# Reading mutations in an antibody against a START-like domain-containing protein

The target is a START-like domain-containing protein from Bacteroidota: MGRTKLQLEFLFKASPNILYTFLTTPACIVRWFCDKAEVDEHQITYSWSGNEEVALILADHEEEVLRLKWADSDYDSEYLEFKISESPVTGETILELTDFCDENELNDTRQYWNQQIKNLQKECGG

The starting antibody Fv, numbered sequentially along each chain, is: VH: QVQLVQSGAEVKKPGASVKVSCKASGYTFLYAYLHWVRQAPGQGLEWMGRIRVGLGRKKYAPRLQDRVTMTRDTSTSTVYMELSSLRSEDTAVYYCARLYESKSLDYWGQGTTVTVSS VL: DVVMTQSPLSLPVTLGQPASISCKSSQSLLKSNGINYLHWFQQRPGQSPRRLIYKGSDRASGVPDRFSGSGSGTDFTLKISRVEAEDVGVYYCMQGLHFPYTFGQGTRLEIK

All structures and outcomes here are computed by a prediction model, and none is measured in a lab.

## 1. Heavy p.Glu101Tyr

Problem: Heavy Glu101 in CDR-H3 rests against target Gly50. Does p.Glu101Tyr leave predicted binding unchanged?

Solution: No, predicted binding goes down, so the starting design remains the template, the best design so far. The candidate cannot be placed reliably, so contacts offer no explanation.

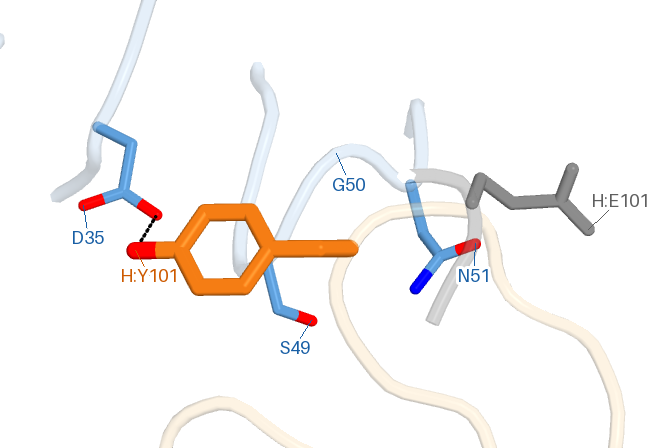
Heavy p.Glu101Tyr, old side chain gray and new orange, with target Asp35, Ser49, Gly50 and Asn51 in blue. These views use one predicted model apiece and draw its polar contacts as dashes; the text goes by what most predictions agree on, which may be fewer bonds.

## 2. Heavy p.Leu99Asn

Problem: Heavy Leu99 in CDR-H3 grazes target Asn51. Could p.Leu99Asn weaken the interaction?

Solution: Unlikely; it is predicted to stay similar, and the template stands. Asn99 hydrogen-bonds to target Asn51, and heavy Ser102 gains a backbone bond to target Ser49. Lost framework contacts with target Asp108 may offset these gains.

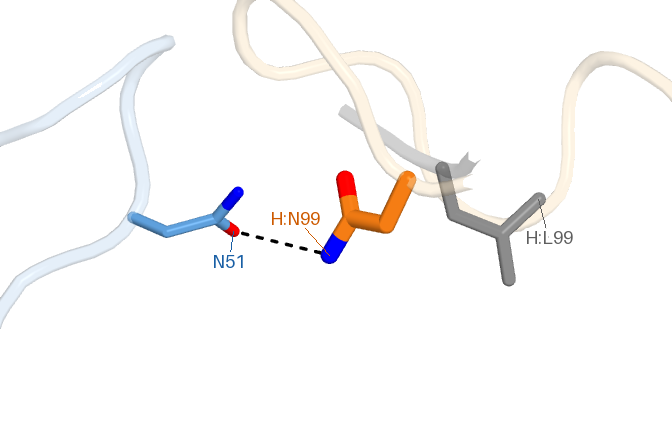
Heavy p.Leu99Asn beside target Asn51.

## 3. Heavy p.Gly54Leu and p.Gly56Tyr

Problem: In CDR-H2, heavy Gly54 brushes target Tyr112 and heavy Gly56 brushes target Glu105. How would p.Gly54Leu with p.Gly56Tyr change engagement?

Solution: Predicted engagement weakens greatly, and neither mutation is kept. No dependable pose emerges. The loop may need glycine's small size or flexibility at one or both positions.

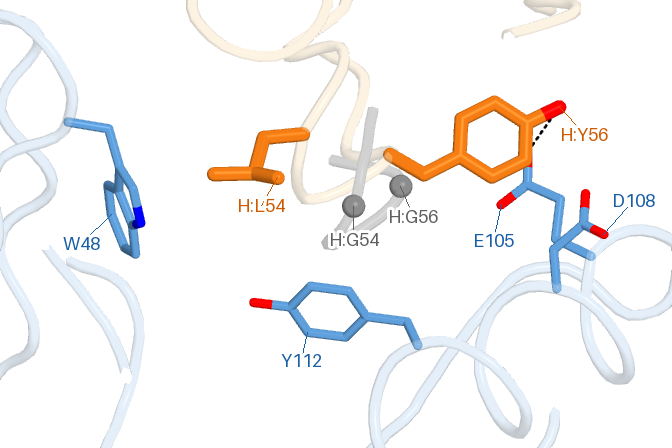
Heavy p.Gly54Leu and p.Gly56Tyr with target Trp48, Glu105, Asp108 and Tyr112.

## 4. Heavy p.Tyr33Glu

Problem: Heavy Tyr33 in CDR-H1 lies against target Asn51 and Glu53, hydrogen-bonding to the latter. Where does p.Tyr33Glu land relative to the template?

Solution: Far above it in the prediction, becoming the new template. Glu33 hardly reaches target Asn51, but its neighbours gain: heavy Tyr31 and Arg52 hydrogen-bond to target Asn51 and Glu52 respectively, and heavy Leu55 meets target Glu53. Removing the bulky ring probably lets the loops settle against this strand.

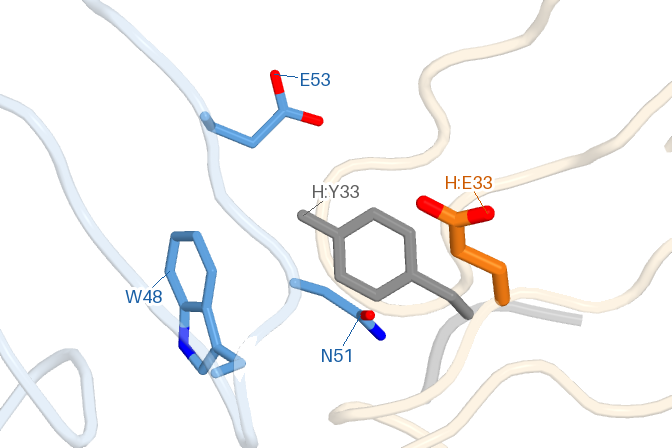
Heavy p.Tyr33Glu with target Trp48, Asn51 and Glu53.

## 5. Heavy p.Arg52Asn and p.Leu55Pro

Problem: In CDR-H2, heavy Arg52 bonds to the target's Glu52 backbone and salt-bridges its Glu53. Heavy Leu55 nestles among target Trp48, Glu53, Trp70, Tyr112 and Trp113. Does a candidate with p.Arg52Asn and p.Leu55Pro bind less well?

Solution: Yes, far less well as modelled, so it is dropped. Asn52 hydrogen-bonds to target Glu53, but Pro55 only skims target Tyr112, and heavy Glu33 now sits near the like-charged target Glu53. Lost packing against the aromatic rings is a plausible cause, though neither mutation is tested alone.

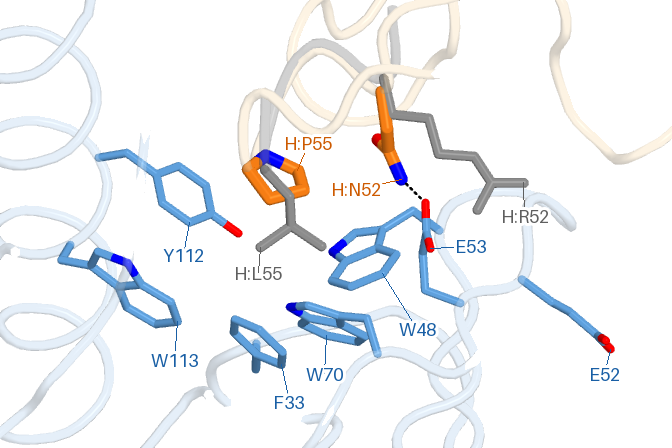
Heavy p.Arg52Asn and p.Leu55Pro with target Trp48, Glu53, Trp70 and Tyr112.

## 6. Heavy p.Leu30Trp and p.Gly56His

Problem: Heavy Leu30 in CDR-H1 lightly contacts target Tyr112, as heavy Gly56 does target Glu105. Do p.Leu30Trp and p.Gly56His leave binding unchanged?

Solution: No, predicted binding falls steeply, and the template stays. Both mutations add bulk, but without a trustworthy pose, crowding is only a guess.

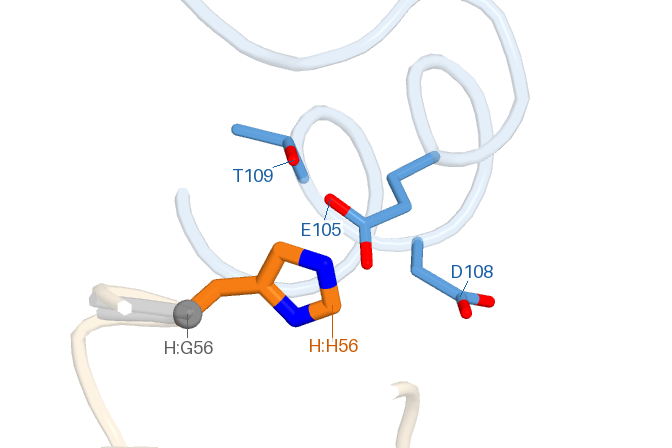
Heavy p.Gly56His with target Glu105, Asp108 and Thr109.

## 7. Heavy p.Tyr31Met

Problem: Heavy Tyr31 in CDR-H1 leans on target Trp48, and its backbone hydrogen-bonds to target Asn51. Could p.Tyr31Met weaken the interaction?

Solution: Yes, weakening is predicted, so Tyr31 stays. Met31 still touches target Trp48 but lacks the backbone bond, suggesting that hydrophobic contact alone is insufficient here.

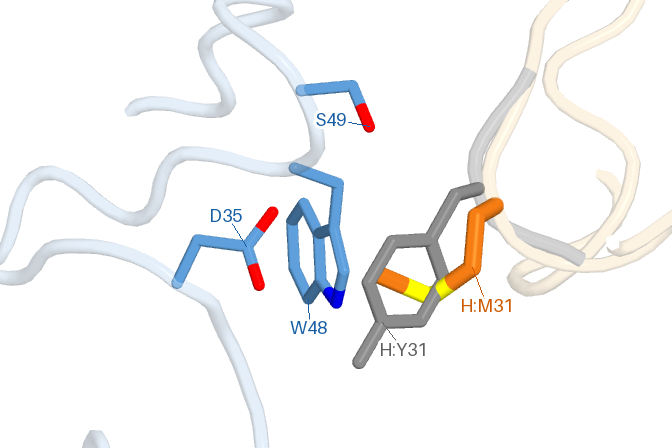
Heavy p.Tyr31Met with target Asp35, Trp48 and Ser49.

## 8. Heavy p.Leu30Thr and p.Leu55Asn

Problem: Heavy Leu30 just reaches target Tyr112, while heavy Leu55 occupies the target's aromatic cluster. How would p.Leu30Thr with p.Leu55Asn change engagement?

Solution: Modelled engagement weakens sharply, and both are discarded. The pose is uncertain. A polar amide probably suits those rings poorly, although the mutation at heavy position 30 may contribute.

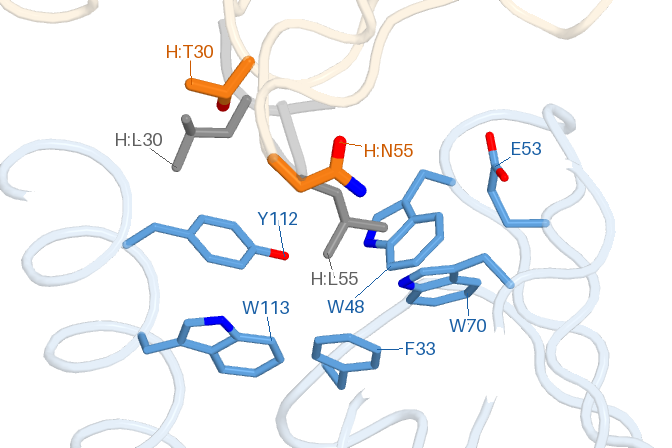
Heavy p.Leu30Thr and p.Leu55Asn with target Trp48, Trp70, Tyr112 and Trp113.

## 9. Heavy p.Tyr31Asp

Problem: Heavy Tyr31 still contacts target Trp48 and Asn51. Where does p.Tyr31Asp land relative to the template?

Solution: On par in the prediction, so the template is unchanged. Asp31 keeps both contacts, including the backbone bond that methionine loses, and hydrogen-bonds to target Ser49. Repulsion from nearby target Asp35 may cancel that gain.

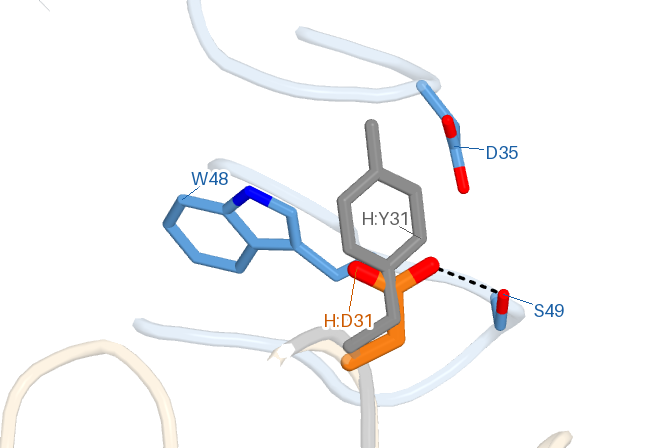
Heavy p.Tyr31Asp with target Asp35, Trp48 and Ser49.

## 10. Heavy p.Glu33Gln and p.Arg52Asn

Problem: Heavy Glu33 grazes target Asn51, and heavy Arg52 holds target Glu52 and Glu53. Does a candidate with p.Glu33Gln and p.Arg52Asn bind less well?

Solution: No, it is predicted to bind better and becomes the template. Gln33 and heavy Leu99 press against target Asn51, Asn52 hydrogen-bonds to target Glu53, and light Lys31 salt-bridges target Glu52. Removing a negative charge near this acidic strand may compensate for losing arginine, but the credit belongs to the pair.

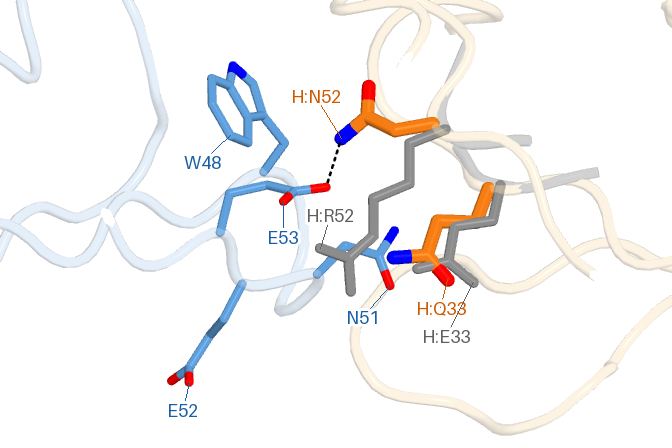
Heavy p.Glu33Gln and p.Arg52Asn with target Trp48, Asn51, Glu52 and Glu53.

## 11. Heavy p.Gln33Tyr

Problem: Heavy Gln33 sits against target Asn51. Does restoring the ring through p.Gln33Tyr leave binding unchanged?

Solution: No, computed binding goes down, and Gln33 stays. Tyr33 keeps that contact and adds a hydrogen bond to target Glu53, so the contacts do not explain the drop. Its bulk may be the cost.

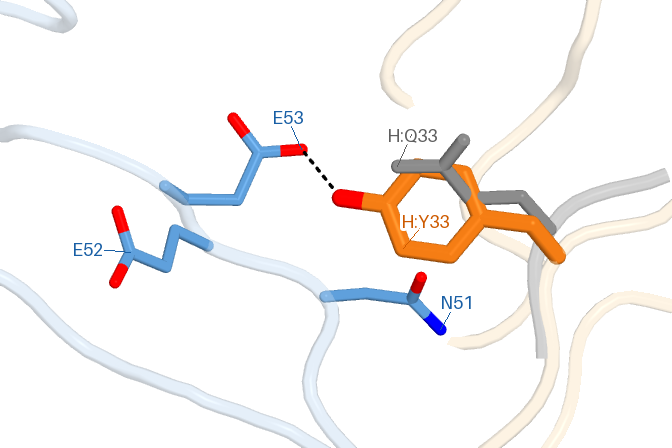
Heavy p.Gln33Tyr with target Asn51, Glu52 and Glu53.

## 12. Heavy p.Leu99Asp

Problem: Heavy Leu99 now touches target Asn51 and bonds to it through the backbone. Could p.Leu99Asp weaken the interaction?

Solution: Unlikely; it is expected to strengthen it, and this candidate becomes the template. Asp99 adds a side-chain hydrogen bond to target Asn51. Heavy Tyr100 also bonds to that residue, and heavy Gln33 to target Glu53, although two backbone bonds to target Ser49 disappear. This wider network may explain the gain. Asparagine's earlier tie comes from another template, so charge alone cannot be credited.

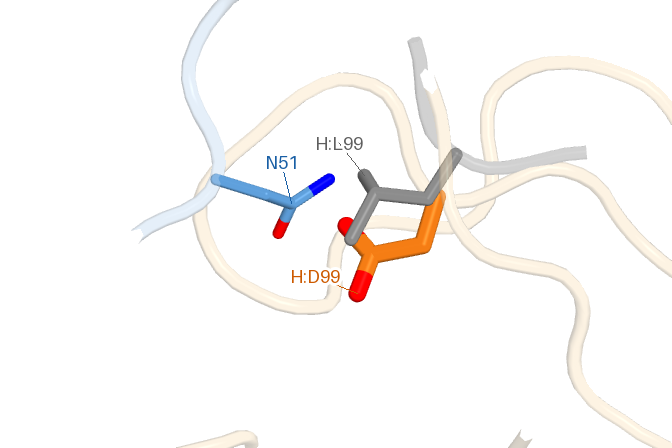
Heavy p.Leu99Asp beside target Asn51.

## 13. Heavy p.Arg57Tyr and p.Tyr100Gln

Problem: Heavy Arg57 in CDR-H2 lies on target Trp70 and salt-bridges target Glu53 and Asp72. Heavy Tyr100 in CDR-H3 touches target Ser49, with backbone bonds to target Gly50 and Asn51. How would p.Arg57Tyr with p.Tyr100Gln change engagement?

Solution: Predicted engagement becomes much weaker, and the template stands. Tyr57 keeps target Trp70 and bonds to the target backbone at Asp72 and Ser73, but cannot form salt bridges. Gln100 retains only target Ser49. Either loss could matter.

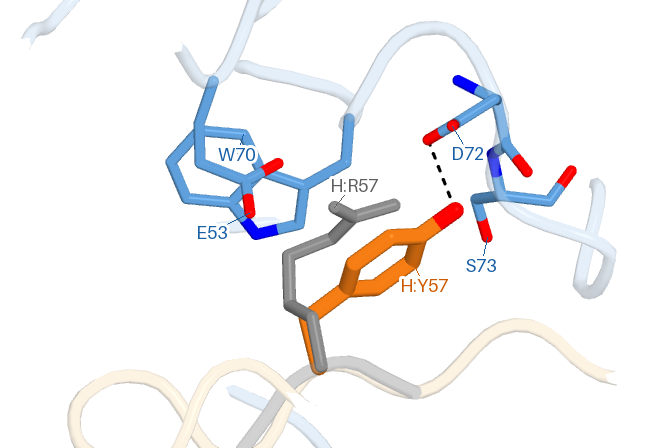
Heavy p.Arg57Tyr with target Glu53, Trp70, Asp72 and Ser73.

## 14. Heavy p.Leu55Ala and p.Tyr100Phe

Problem: Heavy Leu55 fills the target's aromatic cluster, and heavy Tyr100 follows target Ser49 through Asn51. Where does p.Leu55Ala with p.Tyr100Phe land?

Solution: Far below the template in the prediction, so neither is kept. Ala55 reaches only target Tyr112, Phe100 loses its backbone bonds, and heavy Arg57 loses its bridge to target Asp72. Alanine seems too short for the cluster, though the two effects are not separated.

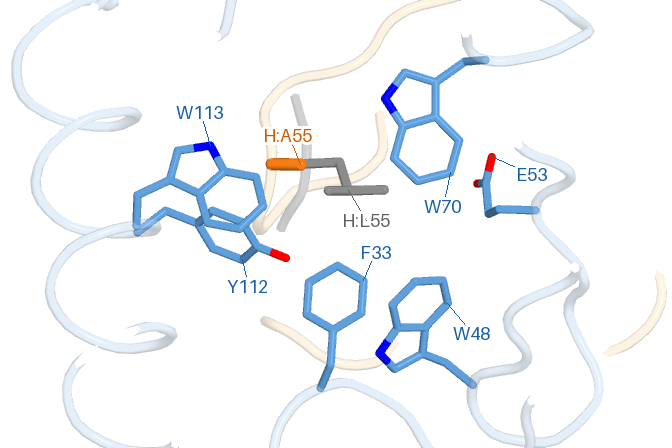
Heavy p.Leu55Ala with target Trp48, Trp70, Tyr112 and Trp113.

## 15. Heavy p.Gln33Tyr alongside Asp99

Problem: With heavy Asp99 present, heavy Gln33 hydrogen-bonds to target Glu53. Does the p.Gln33Tyr candidate bind less well than this template?

Solution: Yes, less well as modelled, and Gln33 is retained. Tyr33 keeps that bond and touches target Asn51. However, heavy Tyr100 shifts a backbone bond from target Asn51 to Ser49, and heavy Lys59 loses its bridge to target Asp74. The ring may disturb the surrounding fit.

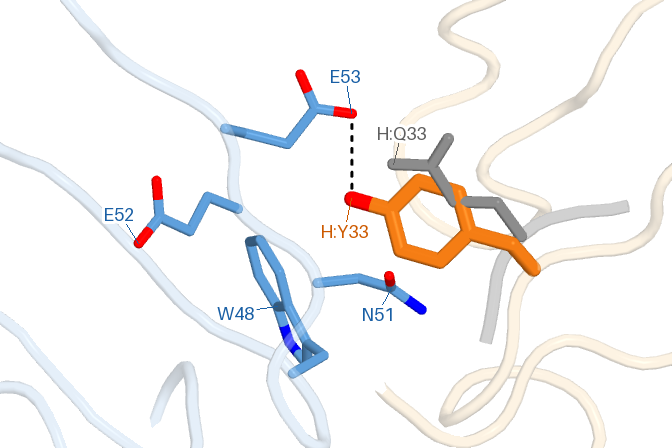
Heavy p.Gln33Tyr with target Trp48, Asn51, Glu52 and Glu53.

## 16. Heavy p.Lys103Ala

Problem: Heavy Lys103 in CDR-H3 makes glancing contact with target Asn51. Does p.Lys103Ala leave binding unchanged?

Solution: Yes, predicted binding is about the same, and the template stays. Ala103 is similarly peripheral, suggesting that the lysine contributes little. Heavy Arg50 loses its bridge to target Glu53 without evident cost.

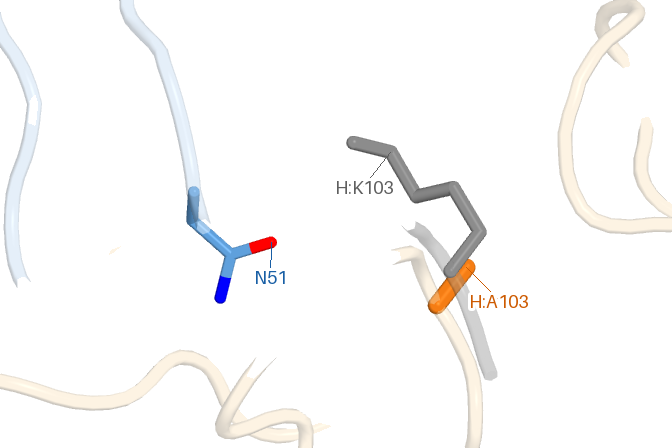
Heavy p.Lys103Ala beside target Asn51.

## 17. Heavy p.Glu101Lys

Problem: Heavy Glu101 still rests against target Gly50. Could reversing its charge through p.Glu101Lys weaken the interaction?

Solution: Yes, a large weakening is predicted, so Glu101 stays. The pose shifts, with the Lys101 backbone bonding to target Ser49. Heavy Gln33 and Asn52 release target Glu53, and heavy Lys59 gains a bridge to target Asp72 as heavy Arg50 loses one. Since tyrosine also fares worse, glutamate may help set the binder's orientation.

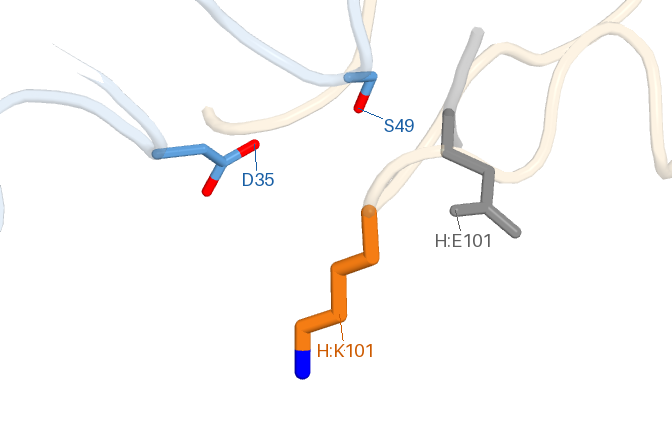
Heavy p.Glu101Lys with target Asp35 and Ser49, the old binder laid onto the new pose.

## What this target wants

Candidate 12 is the overall best, predicted to bind far better than the start. It carries heavy p.Tyr33Gln, p.Arg52Asn and p.Leu99Asp.

Its sequence is: VH: QVQLVQSGAEVKKPGASVKVSCKASGYTFLYAQLHWVRQAPGQGLEWMGRINVGLGRKKYAPRLQDRVTMTRDTSTSTVYMELSSLRSEDTAVYYCARDYESKSLDYWGQGTTVTVSS VL: DVVMTQSPLSLPVTLGQPASISCKSSQSLLKSNGINYLHWFQQRPGQSPRRLIYKGSDRASGVPDRFSGSGSGTDFTLKISRVEAEDVGVYYCMQGLHFPYTFGQGTRLEIK

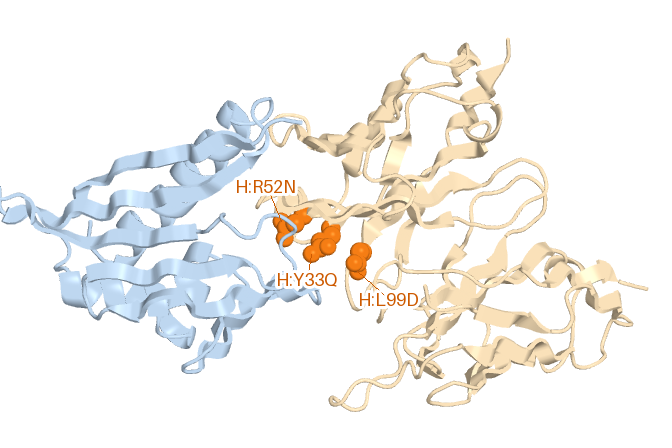
The final complex, target pale blue and binder pale orange, with side chains that differ from the start as orange spheres.

The predictions favor a hydrophobic anchor with positive charges alongside. Heavy Leu55 fits among target Trp48, Trp70, Tyr112 and Trp113. Heavy Arg50 and Arg57 pair with target Glu53 and Asp72, heavy Lys58 with target Asp102 and Glu105, and heavy Lys59 with target Asp74. In the framework, heavy Arg72 and Thr74 hold target Glu105 and Asp108. Of these binder residues, only Leu55 and Arg57 are mutated, always together with another position.

Around target Asn51 and Glu53, the predictions favor modestly sized hydrogen-bonding side chains: heavy Gln33, Asn52 and Asp99, supported by the heavy Tyr100 backbone. Heavy position 31 tolerates aspartate, and position 103 tolerates alanine.

On the heavy chain, they disfavor tyrosine at 33, methionine at 31, and tyrosine or lysine in place of Glu101. Paired mutations also argue, less directly, against enlarging Gly54 or Gly56, removing the charge of Arg57, or making Leu55 smaller or polar.